An exposed β-strand, bulky aromatic rings and several glutamates make a mixed chemical problem: backbone groups need hydrogen-bond partners, while greasy surfaces lie close to charges that are costly to pull out of water. This site belongs to a DUF234 domain-containing protein from an unclassified Syntrophus, and the binder is an antibody Fv.

Target sequence: MWIAETFDQFVAAAYEEVCREKCFSLMKEGRMAFTAIGRWWDRNEEADIVALDEEGGTAWFGECKWSRNKVGIDVYEDLVRKAGLVTWRAGVRRDRFILFSRSGFTEAMTARALQDGVLLK

Starting design: VH: EVQLVESGGGLVQPGGSLRLSCAASGFTLDDSLLHWVRQAPGKGLEWVASIITYSGSTSYADSVKGRFTISADTSKNTAYLQMNSLRAEDTAVYYCARMLGLDGPQIELFSKIYWGQGTLVTVSS VL: DIQMTQSPSSLSASVGDRVTITCRASQSVSFGFLAWYQQKPGKAPKLLIYSAMFTQSGVPSRFSGSRSGTDFTLTISSLQPEDFATYYCQQWRFGEGMTFGQGTKVELK

Backbone model:
């Protein structure tokens, strides 16, 4: 049990790199555009993915969840709140969101993603 | 379209001075990490100087310290390289390059690097 | 200071050959701080690979990058006539500026 938990934590850290690699694939497909990509933090807050498109004025924010639980609206709303803390071109940029999940998404999150234009991967 | 255009190169005597300009268009310099990189004839690329535009923080290669000054005027969207006490070994094509440069440790980003086309500086008597 | 040692300094190859160029960092670097450039005579460097492995938009798929420890590799899977050029690896680190490898000239055999 604890060996499986340690393995999952190790895989979760590597998963963030895989998710960022997926963002480059999405850019090649024309579904994302960015000129810079990485992660963001501010004291007690972290966002796994920040991808900034200086040419189009869009900021992408993403979370990468390596969990047995489906990703729900709480994860998305927390990410929206964190995006509001990022100062790059605040007030004039367009914010976009992407969520990555090991185990998929709740029905509520899927419906919300359709409404808000959130990419679910 | 993002562009960087260098200007101000030319022929100058040893001991002379020259100011290079790097004009940016398609983005603003207020969030930039700007570099000057040079290439002597038949040689590789050599970093010269960098500036973080929001803080004014600068760094220089040892070969140019005390002789060259990098600066930026964000109101004109232009970076500069003031070159003083020029030597024959400073003869090179000088390129301007730009990365995204944000303040502090709050963002760790891997940025696309934009390059200008270069301007030739020849230091010869 | 991070030193970038690039090998080979030159190579001769034929169209269709697989070409491999290696860049070794003197100490560990993040993959995101390493880039590969192509430069033709009289032209500015052209970005091919950024973040060690990711191909720049508009760069042919025959170009790829990889990493093993402090060794970074640029591979051209099937060399084309337009690929005869000099190739540079480059790293960047806060406070230390840019560091370039010395270049690898790829010439027609």
């Amino acid at each position: 049990m604890w060996i499986a938990e340690t393995f999952d934590q190790f895989v979760a850290a590597a998963y963030e790199e895989v998710c960022r690699e997926k963002c480059f694939s999405l850019m090649k497909e024309g579904r994302m555009a960015f000129t810079a990509i990485g992660r963001w933090w501010d004291r007690n807050e972290e966002a796994d993915i920040v991808a900034l498109d200086e040419e189009g004025g869009t900021a992408w924010f993403g979370e990468c969840k390596w969990s047995r639980n489906k990703v729900g609206i709480d994860v998305y709303e927390d990410l929206v709140r964190k995006a509001g803390l990022v100062t790059w071109r605040a007030g004039v940029r367009r914010d976009r969101f992407i969520l990555f999940s090991r185990s998929g998404f709740t029905e509520a999150m899927t419906a919300r993603a359709l409404q808000d234009g959130v990419l679910l991967k | 379209e993002v562009q960087l255009v260098e200007s101000g190169g030319g022929l100058v005597q040893p001991g002379g001075s020259l100011r290079l300009s790097c004009a940016a268009s398609g983005f603003t310099l207020d969030d930039s990490l700007l570099h000057w990189v040079r290439q002597a004839p038949g040689k590789g690329l050599e970093w010269v100087a960098s500036i973080i535009t929001y803080s004014g923080s600068t760094s220089y290669a040892d070969s140019v310290k005390g002789r060259f000054t990098i600066s930026a005027d964000t109101s004109k969207n232009t970076a500069y390289l003031q070159m003083n006490s020029l030597r024959a070994e400073d003869t090179a094509v000088y390129y301007c390059a730009r990365m995204l440069g944000l303040d502090g440790p709050q963002i760790e980003l891997f940025s696309k690097i934009y390059w200008g086309q270069g301007t030739l500086v020849t230091v010869s008597s | 200071d991070i030193q970038m040692t690039q090998s080979p300094s030159s190579l001769s190859a034929s169209v269709g050959d697989r070409v491999t160029i290696t860049c070794r960092a003197s100490q560990s670097v993040s993959f995101g701080f390493l880039a590969w450039y192509q430069q033709k005579p009289g032209k500015a460097p052209k970005l091919l690979i950024y973040s060690a492995m990711f191909t720049q938009s508009g760069v042919p798929s025959r170009f790829s990058g990889s990493r093993s420890g402090t060794d970074f590799t640029l591979t051209i899977s099937s060399l084309q006539p337009e690929d005869f050029a000099t190739y540079y690896c480059q790293q960047w680190r806060f406070g230390e500026g840019m560091t370039f490898g010395q270049g690898t000239k790829v010439e027609l055999k």

HC and LC mark the binder's heavy and light chains, each numbered sequentially rather than by an antibody scheme. Every structure and binding outcome here is computed, not measured.

In the starting model, CDR-H3 runs along the strand, making backbone hydrogen bonds with target Thr35, Ile37, Arg39 and Trp41, while the light chain rests against a helix at target Phe24. Each step tests a mutation against the parent sequence, the best design so far.

Does HC Arg98→Leu disrupt association with the target? Yes, predicted association is severely disrupted. At the base of CDR-H3, arginine forms a salt bridge with target Glu54. Leucine is shorter and uncharged, and the variant cannot be placed reliably on the target, which suggests that the bridge is an anchor. Arginine stays.

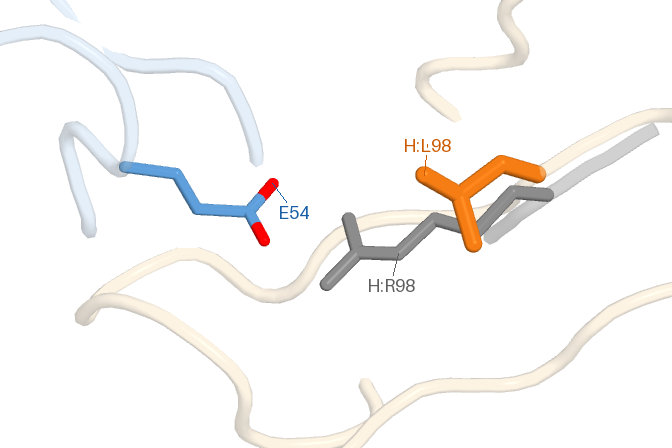
HC Arg98→Leu overlaid on the earlier pose beside target Glu54, with the old side chain gray, the new one orange and target residues blue. Throughout, dashed lines are the polar contacts of just the one model drawn; a bond that most other predictions lack is treated as absent in the text.

Is binding increased, decreased or unchanged by LC Phe54→Tyr? Essentially unchanged, the prediction says. Either ring at this CDR-L2 position lies against target Phe24, so the added hydroxyl seems to offer little, and the parent sequence stands.

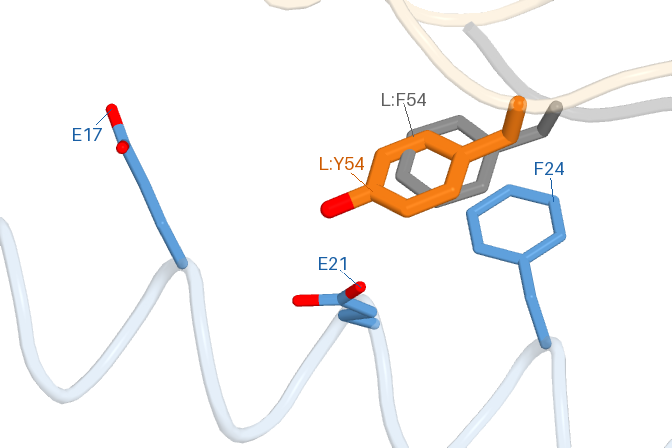
LC Phe54→Tyr with target Glu17, Glu21 and Phe24.

What's the verdict on HC Ile107→Leu? Neutral, with predicted binding about the same. In CDR-H3, isoleucine packs against target Trp40, whereas leucine only grazes target Arg39. The contacts do not explain why the lost packing costs so little. The mutation is not kept.

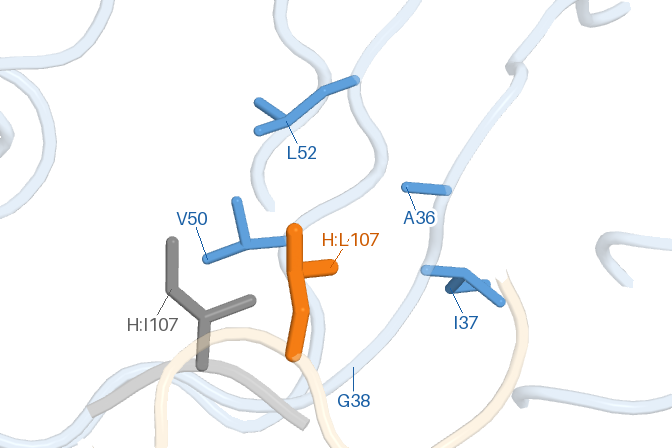
HC Ile107→Leu, with the old binder overlaid on the new pose, near target Ala36, Ile37, Gly38, Val50 and Leu52.

Would the HC Lys112→Arg variant outcompete the parent sequence? Plausibly not; the models look evenly matched. This CDR-H3 residue keeps its backbone hydrogen bond with target Thr35 but trades packing there for a salt bridge with target Glu55. Elsewhere, LC Met53 gains contact with target Glu21 and LC Arg67 pairs with target Glu17, while HC Tyr114 loses its hydrogen bond to target Glu55. Gains and losses may cancel, and lysine remains.

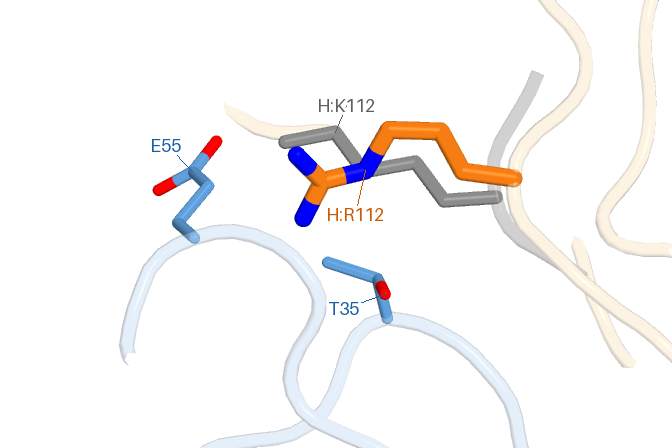
HC Lys112→Arg with target Thr35 and Glu55.

Does LC Phe54→Leu disrupt association? No, modelled association is about the same. Leucine preserves the contact with target Phe24 and also reaches target Met27. Since phenylalanine, tyrosine and leucine fare alike, this spot probably needs only some hydrophobic surface. The parent sequence is retained.

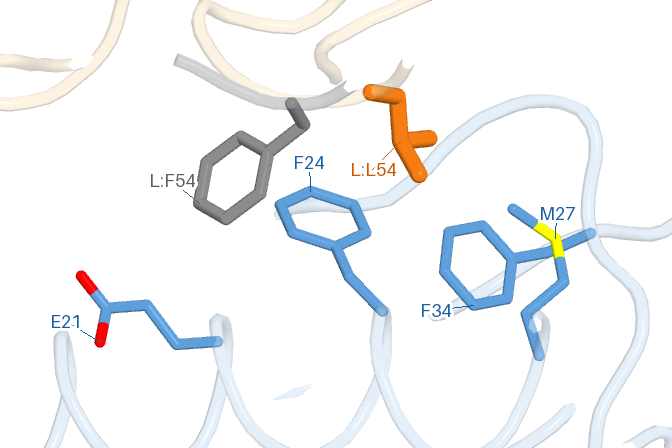
LC Phe54→Leu with target Glu21, Phe24, Met27 and Phe34.

Does HC Gly104→Asp leave binding increased, decreased or unchanged? Increased, by prediction. Glycine makes no consistent contact with the target, while aspartate hydrogen-bonds to target Trp40. That bond may explain the gain, although replacing a flexible glycine could also steady CDR-H3. The mutation joins the parent sequence.

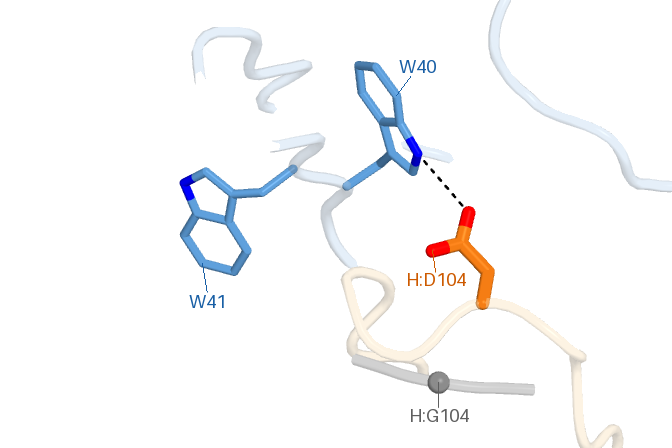
HC Gly104→Asp with target Trp40 and Trp41.

What's the verdict on HC Arg98→Tyr? Unfavourable, with weaker predicted binding. Tyrosine packs against target Glu54 and hydrogen-bonds to it, and HC Asp31 no longer sits close to that like charge. Even so, a neutral contact appears to be only a partial substitute for the salt bridge, and arginine stays.

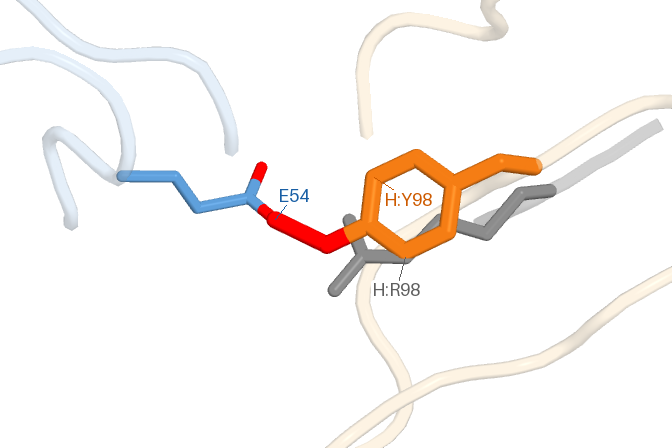
HC Arg98→Tyr with target Glu54.

Would the LC Tyr50→Arg variant outcompete the parent sequence? No, it is predicted to lose by a wide margin. This framework tyrosine leans on target Phe24, and with arginine no dependable arrangement of the complex emerges. A flexible, charged side chain is probably a poor replacement for ring-against-ring packing. Tyrosine is kept.

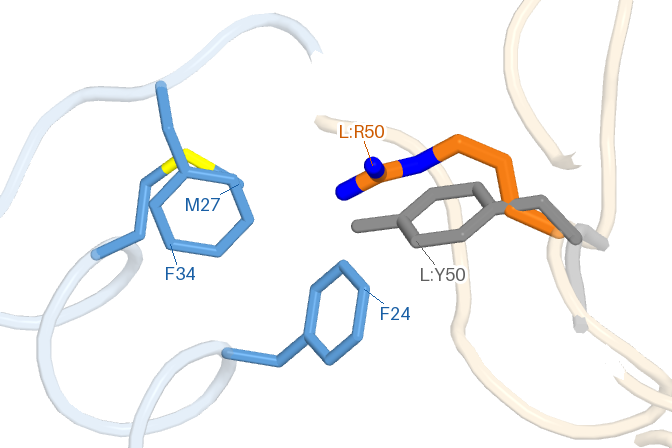
LC Tyr50→Arg overlaid on the earlier pose, with target Phe24, Met27 and Phe34.

Does HC Tyr114→Ile disrupt association? Yes, association is weakened in the model. At the end of CDR-H3, tyrosine hydrogen-bonds to target Glu55. Isoleucine has no polar group on its side chain and finds no lasting contact, which likely accounts for the decline. The mutation is dropped.

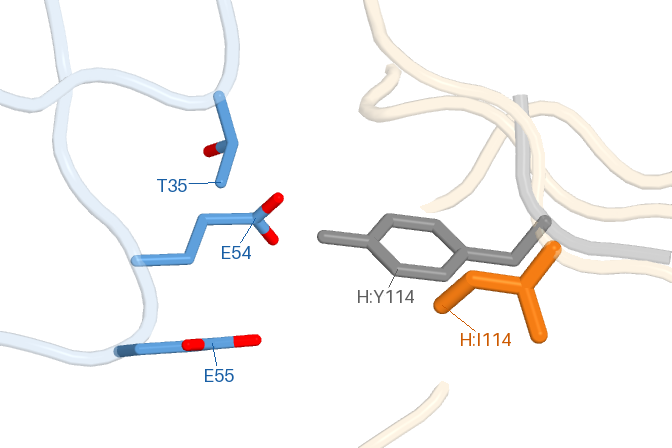
HC Tyr114→Ile with target Thr35, Glu54 and Glu55.

Is binding increased, decreased or unchanged with HC Phe110→Met? Computed binding is about unchanged. The backbone hydrogen bond from this CDR-H3 position to target Ile37 survives, and methionine adds packing on the same residue, while LC Phe31 loses contact with target Glu17. The main chain may matter most here. Phenylalanine remains.

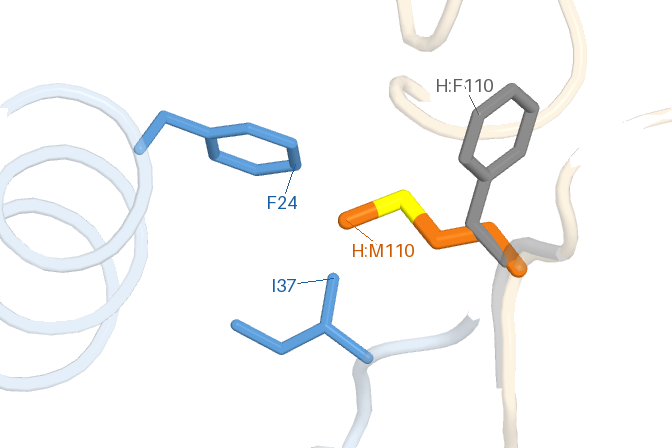
HC Phe110→Met with target Phe24 and Ile37.

What's the verdict on HC Leu100→Arg? Strongly unfavourable, with much weaker binding expected. This CDR-H3 leucine rests against target Glu54, so a positive charge might look attractive, yet the variant yields no trustworthy binding geometry. In the starting model leucine also touches target Ala36 and Leu52, hinting at a space too tight or greasy for arginine. Leucine stays.

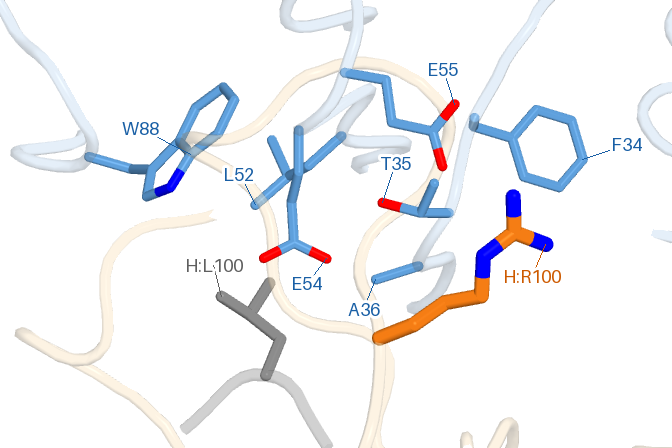
HC Leu100→Arg overlaid on the earlier pose, among target residues including Ala36, Leu52, Glu54 and Trp88.

Would the HC Arg98→Val variant outcompete the parent sequence? No, the prediction has it losing badly. Valine cannot form the salt bridge with target Glu54, and the binder's placement becomes uncertain. Both aliphatic replacements suffer more than tyrosine, consistent with a need for a long side chain with a polar, preferably positive, tip. The parent sequence stands.

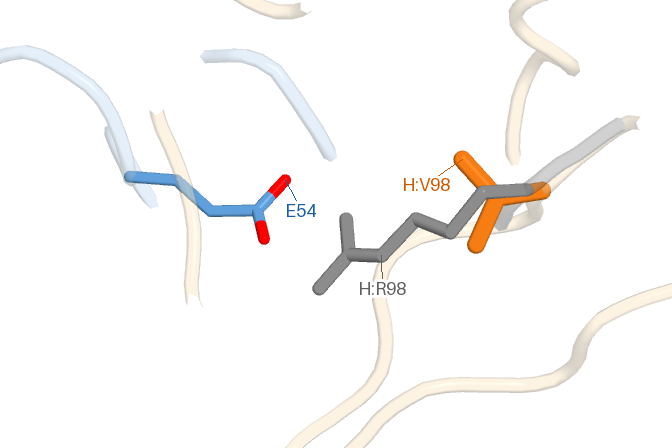
HC Arg98→Val overlaid on the earlier pose, with target Glu54.

Does HC Tyr114→Lys disrupt association? Yes, computed association is heavily disrupted. Lysine could in principle replace tyrosine's hydrogen bond to target Glu55 with a salt bridge, but the model settles on no convincing complex. Taken with the isoleucine result, this suggests that the ring and hydroxyl together matter, perhaps partly by supporting the loop. Tyrosine is retained.

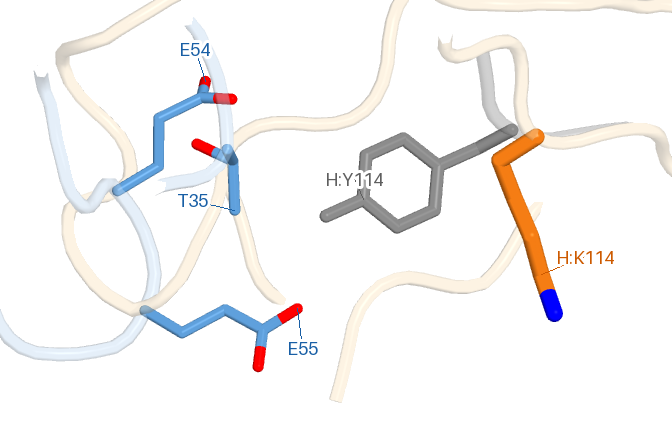
HC Tyr114→Lys overlaid on the earlier pose, with target Thr35, Glu54 and Glu55.

Is binding increased, decreased or unchanged by HC Ile107→Leu in the current parent sequence? Increased, according to the prediction. Where isoleucine contacts target Trp40 alone, leucine nestles against target Trp40, Val50 and Val86. HC Gln106 also gains packing on target Trp40, and HC Leu109 on target Val50 and Leu52, so broader hydrophobic burial is a likely cause. The same mutation is neutral without HC Asp104, which may alter how the loop sits, although variation between predictions could also contribute. Leucine is carried forward.

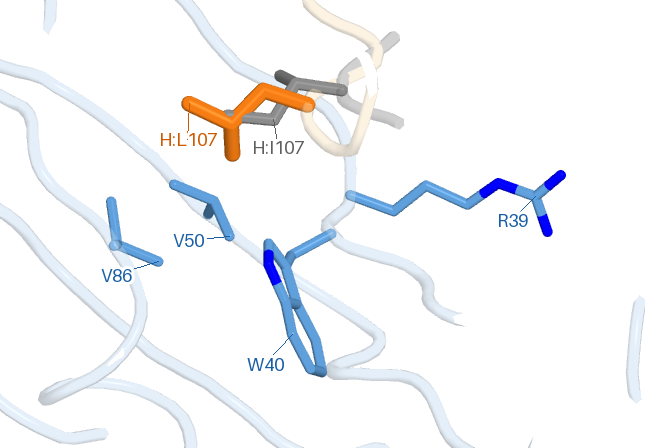
HC Ile107→Leu with target Arg39, Trp40, Val50 and Val86.

The best design overall is HC Gly104→Asp/HC Ile107→Leu. It is predicted to bind far better than the starting design, with moderate confidence in its interface. The hydrogen bond from HC Asp104 to target Trp40 is not among its contacts, so the aspartate's role remains uncertain.

Final design: VH: EVQLVESGGGLVQPGGSLRLSCAASGFTLDDSLLHWVRQAPGKGLEWVASIITYSGSTSYADSVKGRFTISADTSKNTAYLQMNSLRAEDTAVYYCARMLGLDDPQLELFSKIYWGQGTLVTVSS VL: DIQMTQSPSSLSASVGDRVTITCRASQSVSFGFLAWYQQKPGKAPKLLIYSAMFTQSGVPSRFSGSRSGTDFTLTISSLQPEDFATYYCQQWRFGEGMTFGQGTKVELK

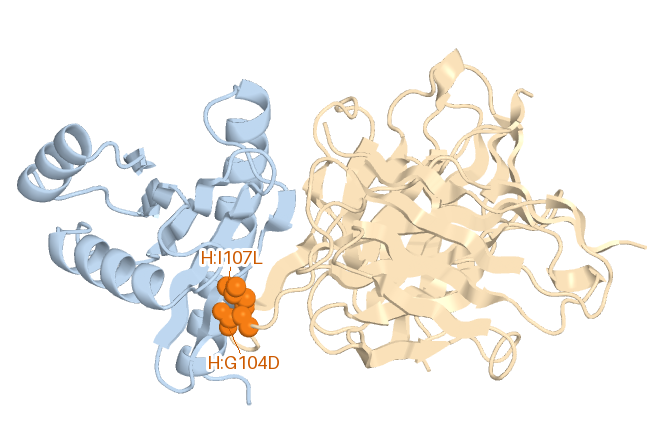
The whole final complex, with the target pale blue, the binder pale orange and the side chains of HC Asp104 and HC Leu107 as orange spheres.

For this target, the predictions favour a CDR-H3 that pairs with the exposed strand through the backbones of HC Gln106, Glu108, Phe110 and Lys112, with HC Glu108 also bridging to target Arg39. They favour aspartate at HC 104 together with leucine at HC 107, which joins HC Leu109 in covering the hydrophobic patch around target Trp40 and Val50. Target Glu54 is best served by arginine at HC 98 with leucine at HC 100, target Glu55 by tyrosine at HC 114, and target Phe24 by tyrosine at LC 50.

LC 54, HC 110 and HC 112 tolerate the similar side chains tried. The models disfavour removing the charge at HC 98, replacing HC Tyr114 with isoleucine or lysine, and putting arginine at the packing positions HC 100 and LC 50. A nearby glutamate is not, by itself, reason enough to add a positive charge.